# Shaping a nanobody against a NUDIX hydrolase

The target is a NUDIX hydrolase from Alphaproteobacteria: MGDRKNTVQHAALPFRMTETGPQILLVTSRETRRWIIPKGWSKKNVEPHEMAAIEAFEEAGVRGKVKKKAVGEYRYDKRLDDGSTITCDVSVFPLEVSTELPDWPERTQRDRRWFPPAEAAMVISEPGLVDIFQKLAVKWED

The starting nanobody, numbered sequentially along its chain: QVQLQESGGGLVQAGGSLRLSCAASGSISSFYFTGWYRQAPGKQREFVAISSISSLFYAGSVKGRFTISRDNAKNTVYLQMNSLEPEDTAVYYCNVANGPDDYWGQGTQVTVSA

A model of the two together, with the target as the first chain:
Amino acid sequence: MGDRKNTVQHAALPFRMTETGPQILLVTSRETRRWIIPKGWSKKNVEPHEMAAIEAFEEAGVRGKVKKKAVGEYRYDKRLDDGSTITCDVSVFPLEVSTELPDWPERTQRDRRWFPPAEAAMVISEPGLVDIFQKLAVKWED
Amino acid sequence: QVQLQESGGGLVQAGGSLRLSCAASGSISSFYFTGWYRQAPGKQREFVAISSISSLFYAGSVKGRFTISRDNAKNTVYLQMNSLEPEDTAVYYCNVANGPDDYWGQGTQVTVSA
């Protein structure tokens, strides 16, 4: 049995609560410049929520309290370097931002912006992620 | 509660080397991140070197010249700084973090003369 490609990613959903309501932090993808949440491949000996928190810092320059349990999952098709396409499963972990750093590993490669949840849902492409944003927006209104 | 204390800064001529140390008052093995940042007068704090559980990152301006390392038994983080340039002059800060817990040292001055 040959090696199996890793198809599992872990994402942080960085959020903050402001006087005018909740906001979600998005970053642009490096090649297509689409709005996404920070995410990375699963890794042996790293818990999924830890990987999500690491990627939130590396890609978006934020740190905070990350939930251990995923709030949801979504799928997307990723084009690999060899031209093939795989379906990635992405588990999503809410991260309440406590720190935004002005400089971080991928600062020059990505834009970072705060969105109200309804606007975040309008600018992202992945239907499963839209569903997650909408569920959280309802929960945050309580 | 973790307290961090940097040492090893000072004045050095361009082309020289310094090794910074950051002693922690407790275990650092459980933190997702250990790293070094710097801030020159009138500028924003910028990252220099960061070690995560899974990766090492260096700012482009220091890559190949600086090396981050640590000794978990001594709860100490190091920054080896080679081929120093006047543009490296700054206060250098040690950082350890695991999400909501985000600890910084008070900084150590590095001054590189031409």
């Amino acid at each position: 049995m040959g090696d199996r490609k890793n198809t599992v990613q872990h994402a942080a959903l960085p959020f903050r609560m402001t006087e005018t309501g909740p906001q979600i932090l998005l970053v642009t993808s490096r090649e297509t410049r689409r709005w996404i949440i920070p995410k990375g491949w699963s890794k042996k000996n790293v818990e999924p929520h830890e990987m999500a928190a690491i990627e939130a810092f590396e890609e978006a320059g934020v740190r905070g309290k990350v939930k251990k349990k995923a709030v949801g999952e979504y799928r997307y098709d990723k084009r690999l370097d060899d031209g093939s396409t795989i379906t990635c499963d992405v588990s999503v972990f809410p991260l309440e931002v406590s720190t935004e750093l002005p400089d971080w590993p991928e600062r020059t490669q990505r834009d970072r912006r705060w969105f109200p949840p309804a606007e975040a849902a309008m600018v992202i492409s992945e239907p499963g992620l839209v569903d997650i944003f909408q569920k959280l927006a309802v929960k945050w209104e309580d | 509660q973790v307290q961090l204390q940097e040492s090893g800064g000072g004045l050095v001529q361009a082309g020289g080397s310094l090794r910074l140390s950051c002693a922690a008052s407790g275990s650092i093995s459980s933190f997702y991140f250990t790293g070094w940042y710097r801030q020159a007068p009138g500028k924003q704090r910028e990252f220099v070197a960061i070690s995560s559980i899974s990766s090492l990152f260096y700012a482009g301006s220091v890559k190949g010249r600086f090396t981050i390392s640590r000794d978990n038994a001594k709860n100490t983080v190091y920054l080896q700084m080679n081929s120093l340039e006047p543009e490296d002059t700054a206060v250098y800060y040690c950082n350890v973090a695991n999400g909501p817990d985000d600890y910084w040292g008070q900084g150590t001055q590095v001054t590189v003369s031409a």

All structures and binding outcomes here are computed predictions, not laboratory measurements.

## CDR1 and CDR2 along the target helix

Is Y32I with I53L predicted to improve binding? Yes, and this mutant becomes the parent, the design that further mutations build on. Ile32 keeps the tyrosine's contact with target Glu50 and trades Ala53 for Ile54, while binder Leu53 reaches Glu50 as well as Ile54. Aliphatic side chains plausibly suit this partly hydrophobic helix face.

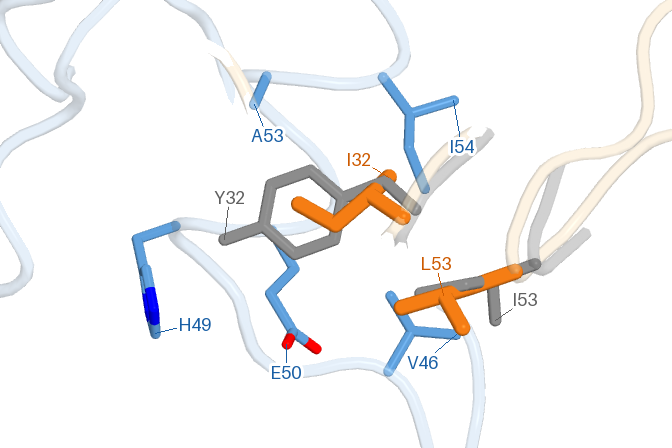
Y32I and I53L near target Glu50, Ala53 and Ile54, with old side chains gray, new ones orange and target residues blue. The close-ups each come from a single predicted structure, whose polar contacts are dashed; the discussion ignores those that don't recur across predictions.

How does F33W with P100G stack up against the parent on predicted binding? It comes out ahead, and both mutations carry forward. Trp33 adds target Ala53 to the phenylalanine's contacts with Ile54, Phe57 and Arg63. Gly100 replaces proline's packing against target Gly64 and Lys65 with a backbone hydrogen bond to Gly64. Either change could supply the gain.

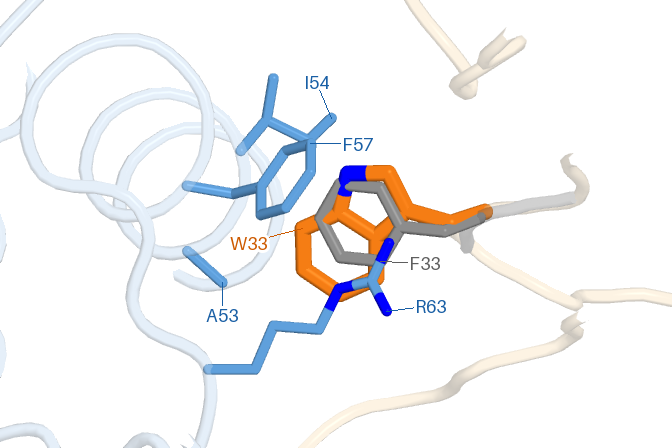
F33W beside target Ala53, Ile54, Phe57 and Arg63.

Is the I32R, I50F and S55P mutant predicted to be the better binder? No, it is predicted to be far worse. The old residues touch target Glu50, Ile54, Phe57, Glu58 and Pro105, but the mutant cannot be placed reliably, so its contacts offer no explanation.

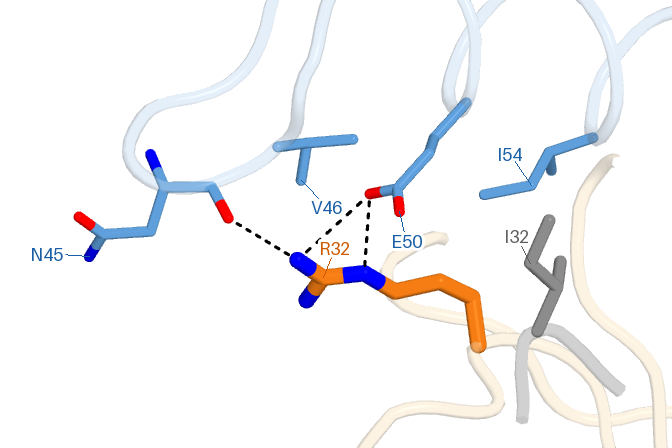
I32R with target Asn45, Val46, Glu50 and Ile54.

## CDR2 and CDR3 at the edges of the site

Can I order L53Y, S55R and G100A without worrying about losing binding? No, predicted binding drops. Tyr53 hydrogen bonds to target Glu50, where leucine only packs, and Arg55 replaces serine's hydrogen bond with salt bridges to target Glu55 and Glu58. Ala100 keeps the backbone bond. The arginine also approaches target Lys43, so repulsion may offset its gains.

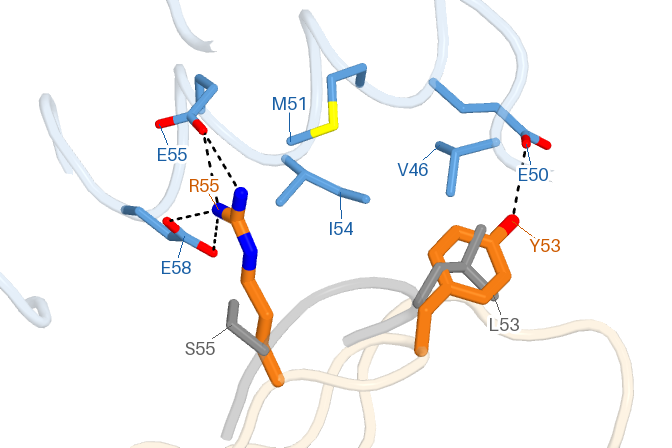
S55R and L53Y near target Val46, Glu50, Glu55 and Glu58.

Does G99S with G100F improve modelled binding? No, it makes it worse. Ser99 forms a backbone hydrogen bond with target Lys65, which glycine only grazes. Phe100 rests on that lysine but gives up the bond to target Gly64, perhaps a poor exchange.

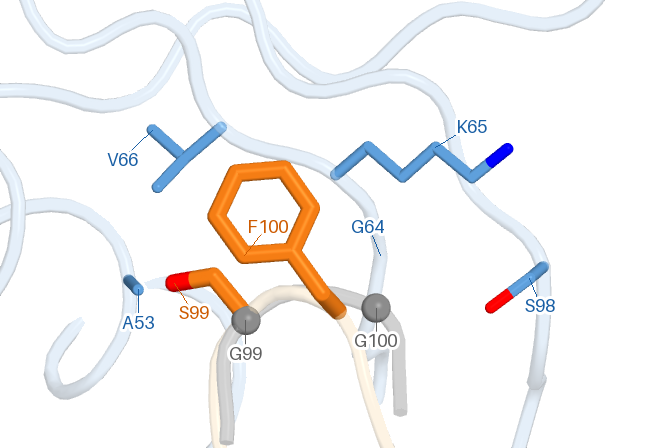
G99S and G100F beside target Gly64, Lys65 and Val66.

How does S54K with S55P compare with the parent on computed binding? It falls far behind. Lys54 trades a backbone hydrogen bond to target Lys43 for salt bridges with Glu55 and Glu58. Pro55 loses serine's bond to target Glu58 and finds no lasting partner. Its rigid ring may also strain the loop.

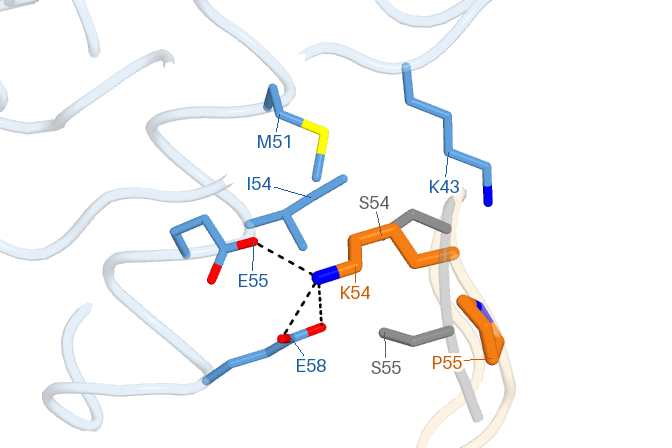
S54K and S55P near target Lys43, Glu55 and Glu58.

Is the S55R, F57M and G99R mutant predicted to bind better? No, it is predicted worse. Arg55 turns a hydrogen bond into salt bridges with target Glu58 and Glu106, and Arg99 gains one with target Glu50. Met57 retains the ring's contacts with target Glu58 and Pro105. Exposed charge pairs may repay little of the cost of shedding water.

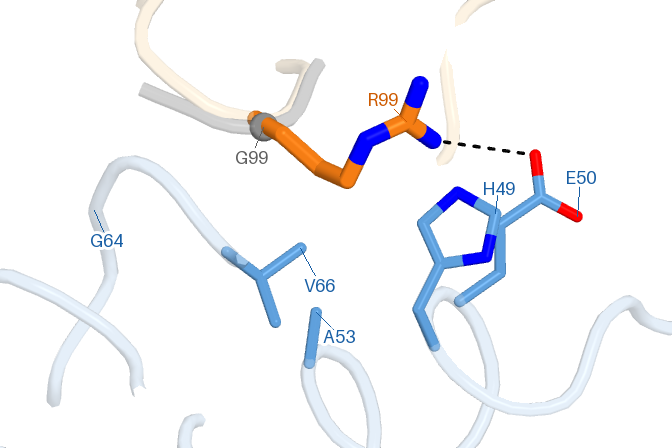
G99R beside target His49, Glu50 and Val66.

Can I order S54R, G99K and D102N and expect to keep binding? No, it is expected to drop. Arg54 gains salt bridges to target Glu55 and Glu58, and Lys99 to target Glu50. Asn102, however, reduces aspartate's salt bridge with target Arg63 to a hydrogen bond and loses the bond to Thr99, which may outweigh the additions.

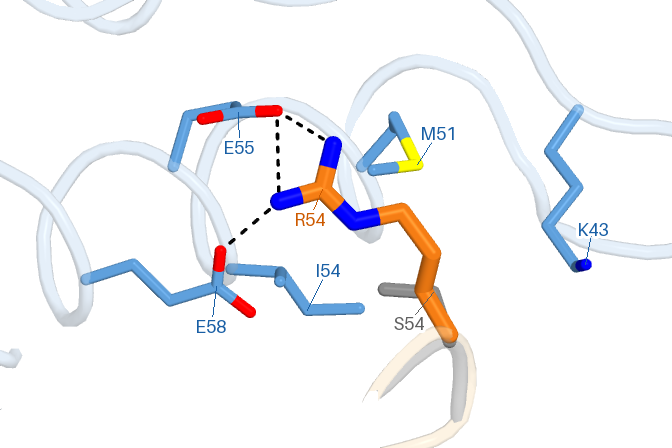
S54R near target Lys43, Met51, Glu55 and Glu58.

Does G99Q with G100W improve predicted binding? No, it makes it much worse. Gln99 reaches target Val66, and Trp100 leans on target Lys65 instead of bonding to Gly64. Framework contacts with target Leu101 and Asp103 also disappear, suggesting that replacing both glycines disturbs the wider fit.

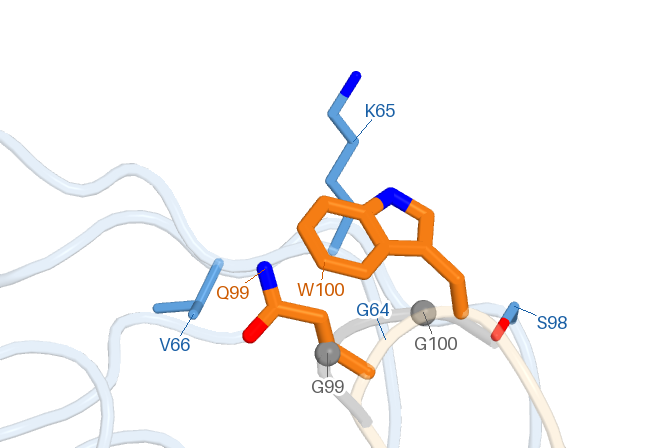
G99Q and G100W beside target Gly64, Lys65 and Val66.

## Around target Glu50 and Ile54

Where does I32V with L53G stand against the parent on predicted binding? Far behind it. Val32 keeps target Ile54 but loses Glu50, and Gly53 has no side chain to replace leucine's packing there. Hydrogen bonds to target Glu58 and Gly64 vanish too, so the larger pair may help seat the loops.

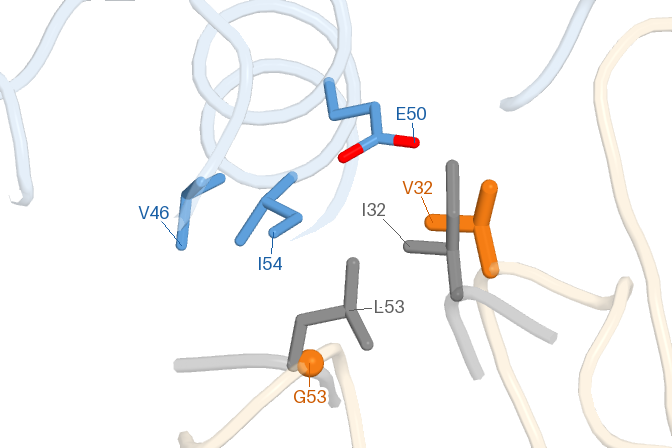
I32V and L53G near target Val46, Glu50 and Ile54.

Is I32N with G99P predicted to make the better binder? No, a far worse one. Asn32 only brushes target Ile54, where isoleucine packs against both it and Glu50. Pro99 gains packing on target Ala53 and a backbone bond to Gly64. Lost hydrophobic contact or a stiffer CDR3 could be responsible.

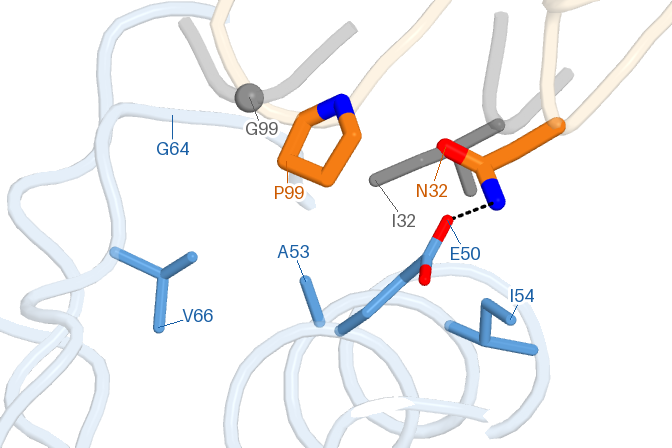
G99P and I32N with target Glu50, Ala53, Ile54 and Gly64.

## The surface around target Phe57 and Pro105

Can I order S55G with F57L without worrying about binding? Yes, it is predicted to hold about steady, though the parent stays unchanged. Leu57 preserves phenylalanine's contacts with target Glu58 and Pro105. Gly55 gives up serine's hydrogen bond to that glutamate, which suggests the bond is dispensable here.

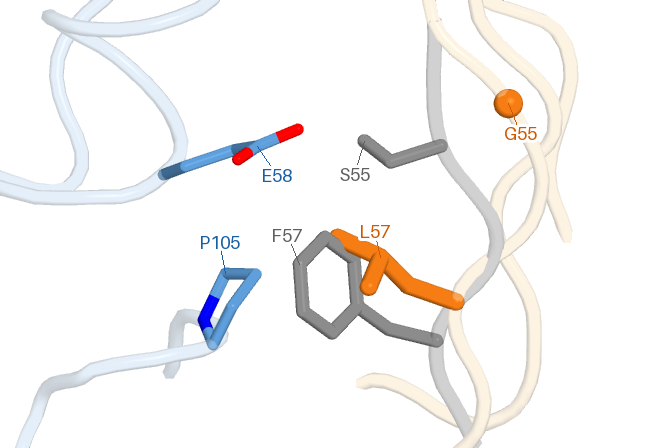
F57L and S55G near target Glu58 and Pro105.

Do W33F, S52Y and G100L improve modelled binding? Yes, and this mutant becomes the parent. Where serine touches only target Ile54, Tyr52 spans Ala53, Ile54 and Phe57 of the helix. Phe33 releases target Ala53 and Ile54, keeps Phe57 and Arg63, and adds Leu101. Leu100 trades the bond to target Gly64 for packing on Ser98.

The binder's framework also engages, with Tyr37 and Arg45 meeting target Pro102 and Tyr37 bonding to the backbone of target Asp103. The smaller ring at binder position 33 may make room for Tyr52, although no mutation is tested alone.

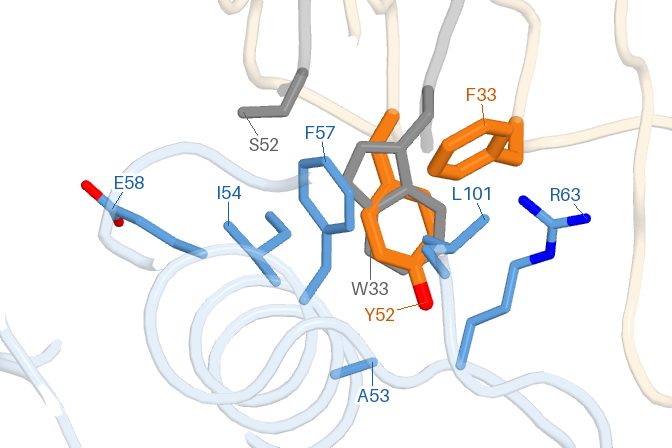
W33F and S52Y beside target Ala53, Ile54, Phe57, Arg63 and Leu101.

How does the S55T, F57D and L100F mutant fare on predicted binding? It lands far behind the parent. No dependable placement emerges, so the cause is uncertain. In the parent, binder Phe57 lies against target Ile54, Phe57, Glu58 and Pro105, a largely hydrophobic, partly acidic patch that probably disfavors aspartate.

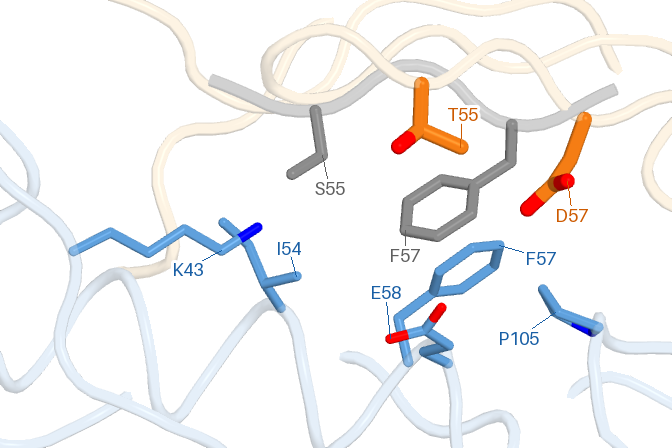
F57D and S55T with target Ile54, Phe57, Glu58 and Pro105.

Is F33D with S54Y predicted to bind better? No, far worse. Asp33 loses the ring's packing on target Phe57 and Leu101 and scarcely reaches Arg63, while Tyr54 finds no stable contact. Even beside an arginine, a hydrophobic ring seems more useful than a negative charge.

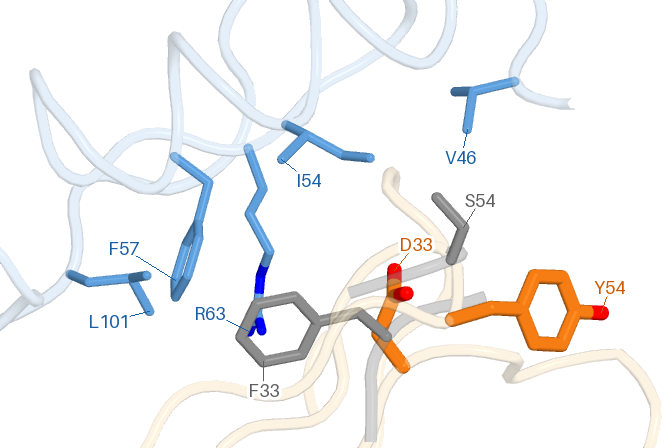
F33D and S54Y near target Ile54, Phe57, Arg63 and Leu101.

Can I order F33I with F57L without risking binding? No, predicted binding drops sharply. Ile33 retains only target Phe57, and Leu57 leaves the helix for target Asp103, Trp104 and Pro105 as the nanobody shifts. Because F57L is tolerated alongside S55G, suspicion falls on F33I, though that comparison uses a different parent.

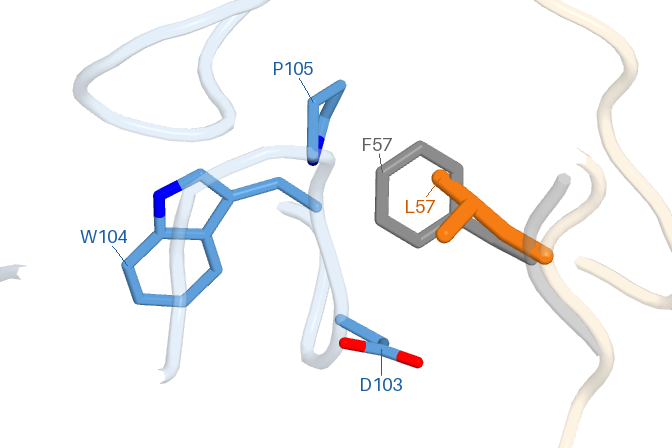
F57L near target Asp103, Trp104 and Pro105, with the old binder laid onto the new pose.

Does F33L with S55R improve computed binding? No, it makes it much worse. Leu33 keeps only target Arg63, while Arg55 adds a salt bridge to target Glu58 but again nears Lys43. As with F33I, the framework loses target Pro102, suggesting that aliphatic side chains substitute poorly for the ring.

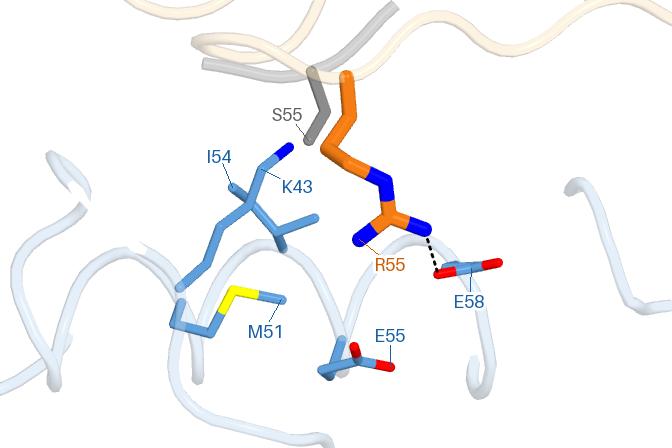
S55R beside target Lys43, Ile54 and Glu58.

How do Y52F, A97Q and L100Y stack up on predicted binding? Far behind the parent. Phe52 trades target Ala53 for Glu58, Gln97 adds hydrogen bonds to target Arg63 and Gly64, and Tyr100 moves from target Ser98 to Lys68. The nanobody shifts, and its Tyr37 loses target Pro102 and the bond to Asp103, which may cost more than the new bonds provide.

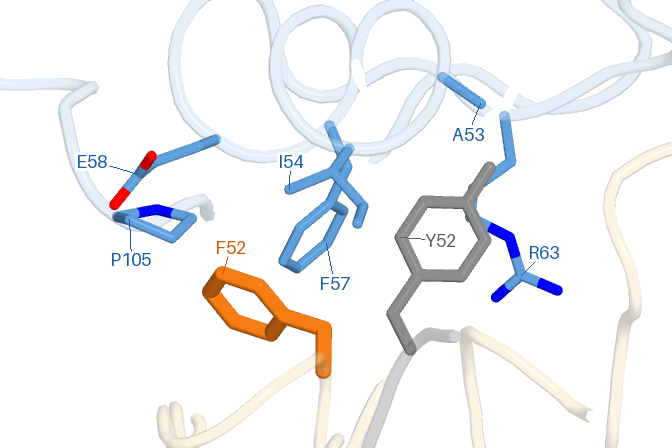
Y52F near target Ala53, Ile54, Phe57 and Glu58.

## The interface as a whole

The best design carries Y32I, S52Y, I53L and P100L, and is predicted to bind far better than the start: QVQLQESGGGLVQAGGSLRLSCAASGSISSFIFTGWYRQAPGKQREFVAISYLSSLFYAGSVKGRFTISRDNAKNTVYLQMNSLEPEDTAVYYCNVANGLDDYWGQGTQVTVSA

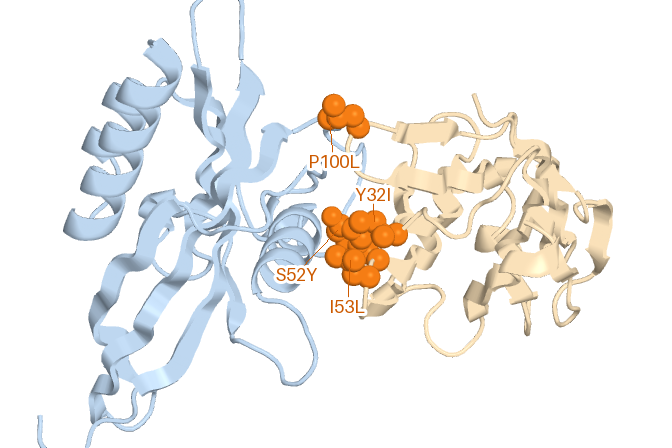
The final complex, with the target pale blue, the binder pale orange and side chains that differ from the start as orange spheres.

The predictions favor hydrophobic cover over the target helix around Ile54 and Phe57. On the binder, that means an aromatic ring at 33, tyrosine at 52, leucine at 53 and a hydrophobic residue at 57, supported by Ile50. Isoleucine is the preferred residue tried at 32, although its packing is absent from the final interface.

The favored design also keeps framework Tyr37, Arg45 and Phe47 against the target loop from Pro102 to Pro105, and binder Asn95, Ala97 and acidic Asp102 around target Arg63. In CDR3, glycine at 99 and glycine or leucine at 100 accompany the gains.

The predictions disfavor mutants with nonaromatic residues at binder position 33, aspartate at 57, proline at 55, aromatics at 100, or positive charges at 54, 55 or 99, even when these form salt bridges. Since the mutations come in groups, each preference remains an inference.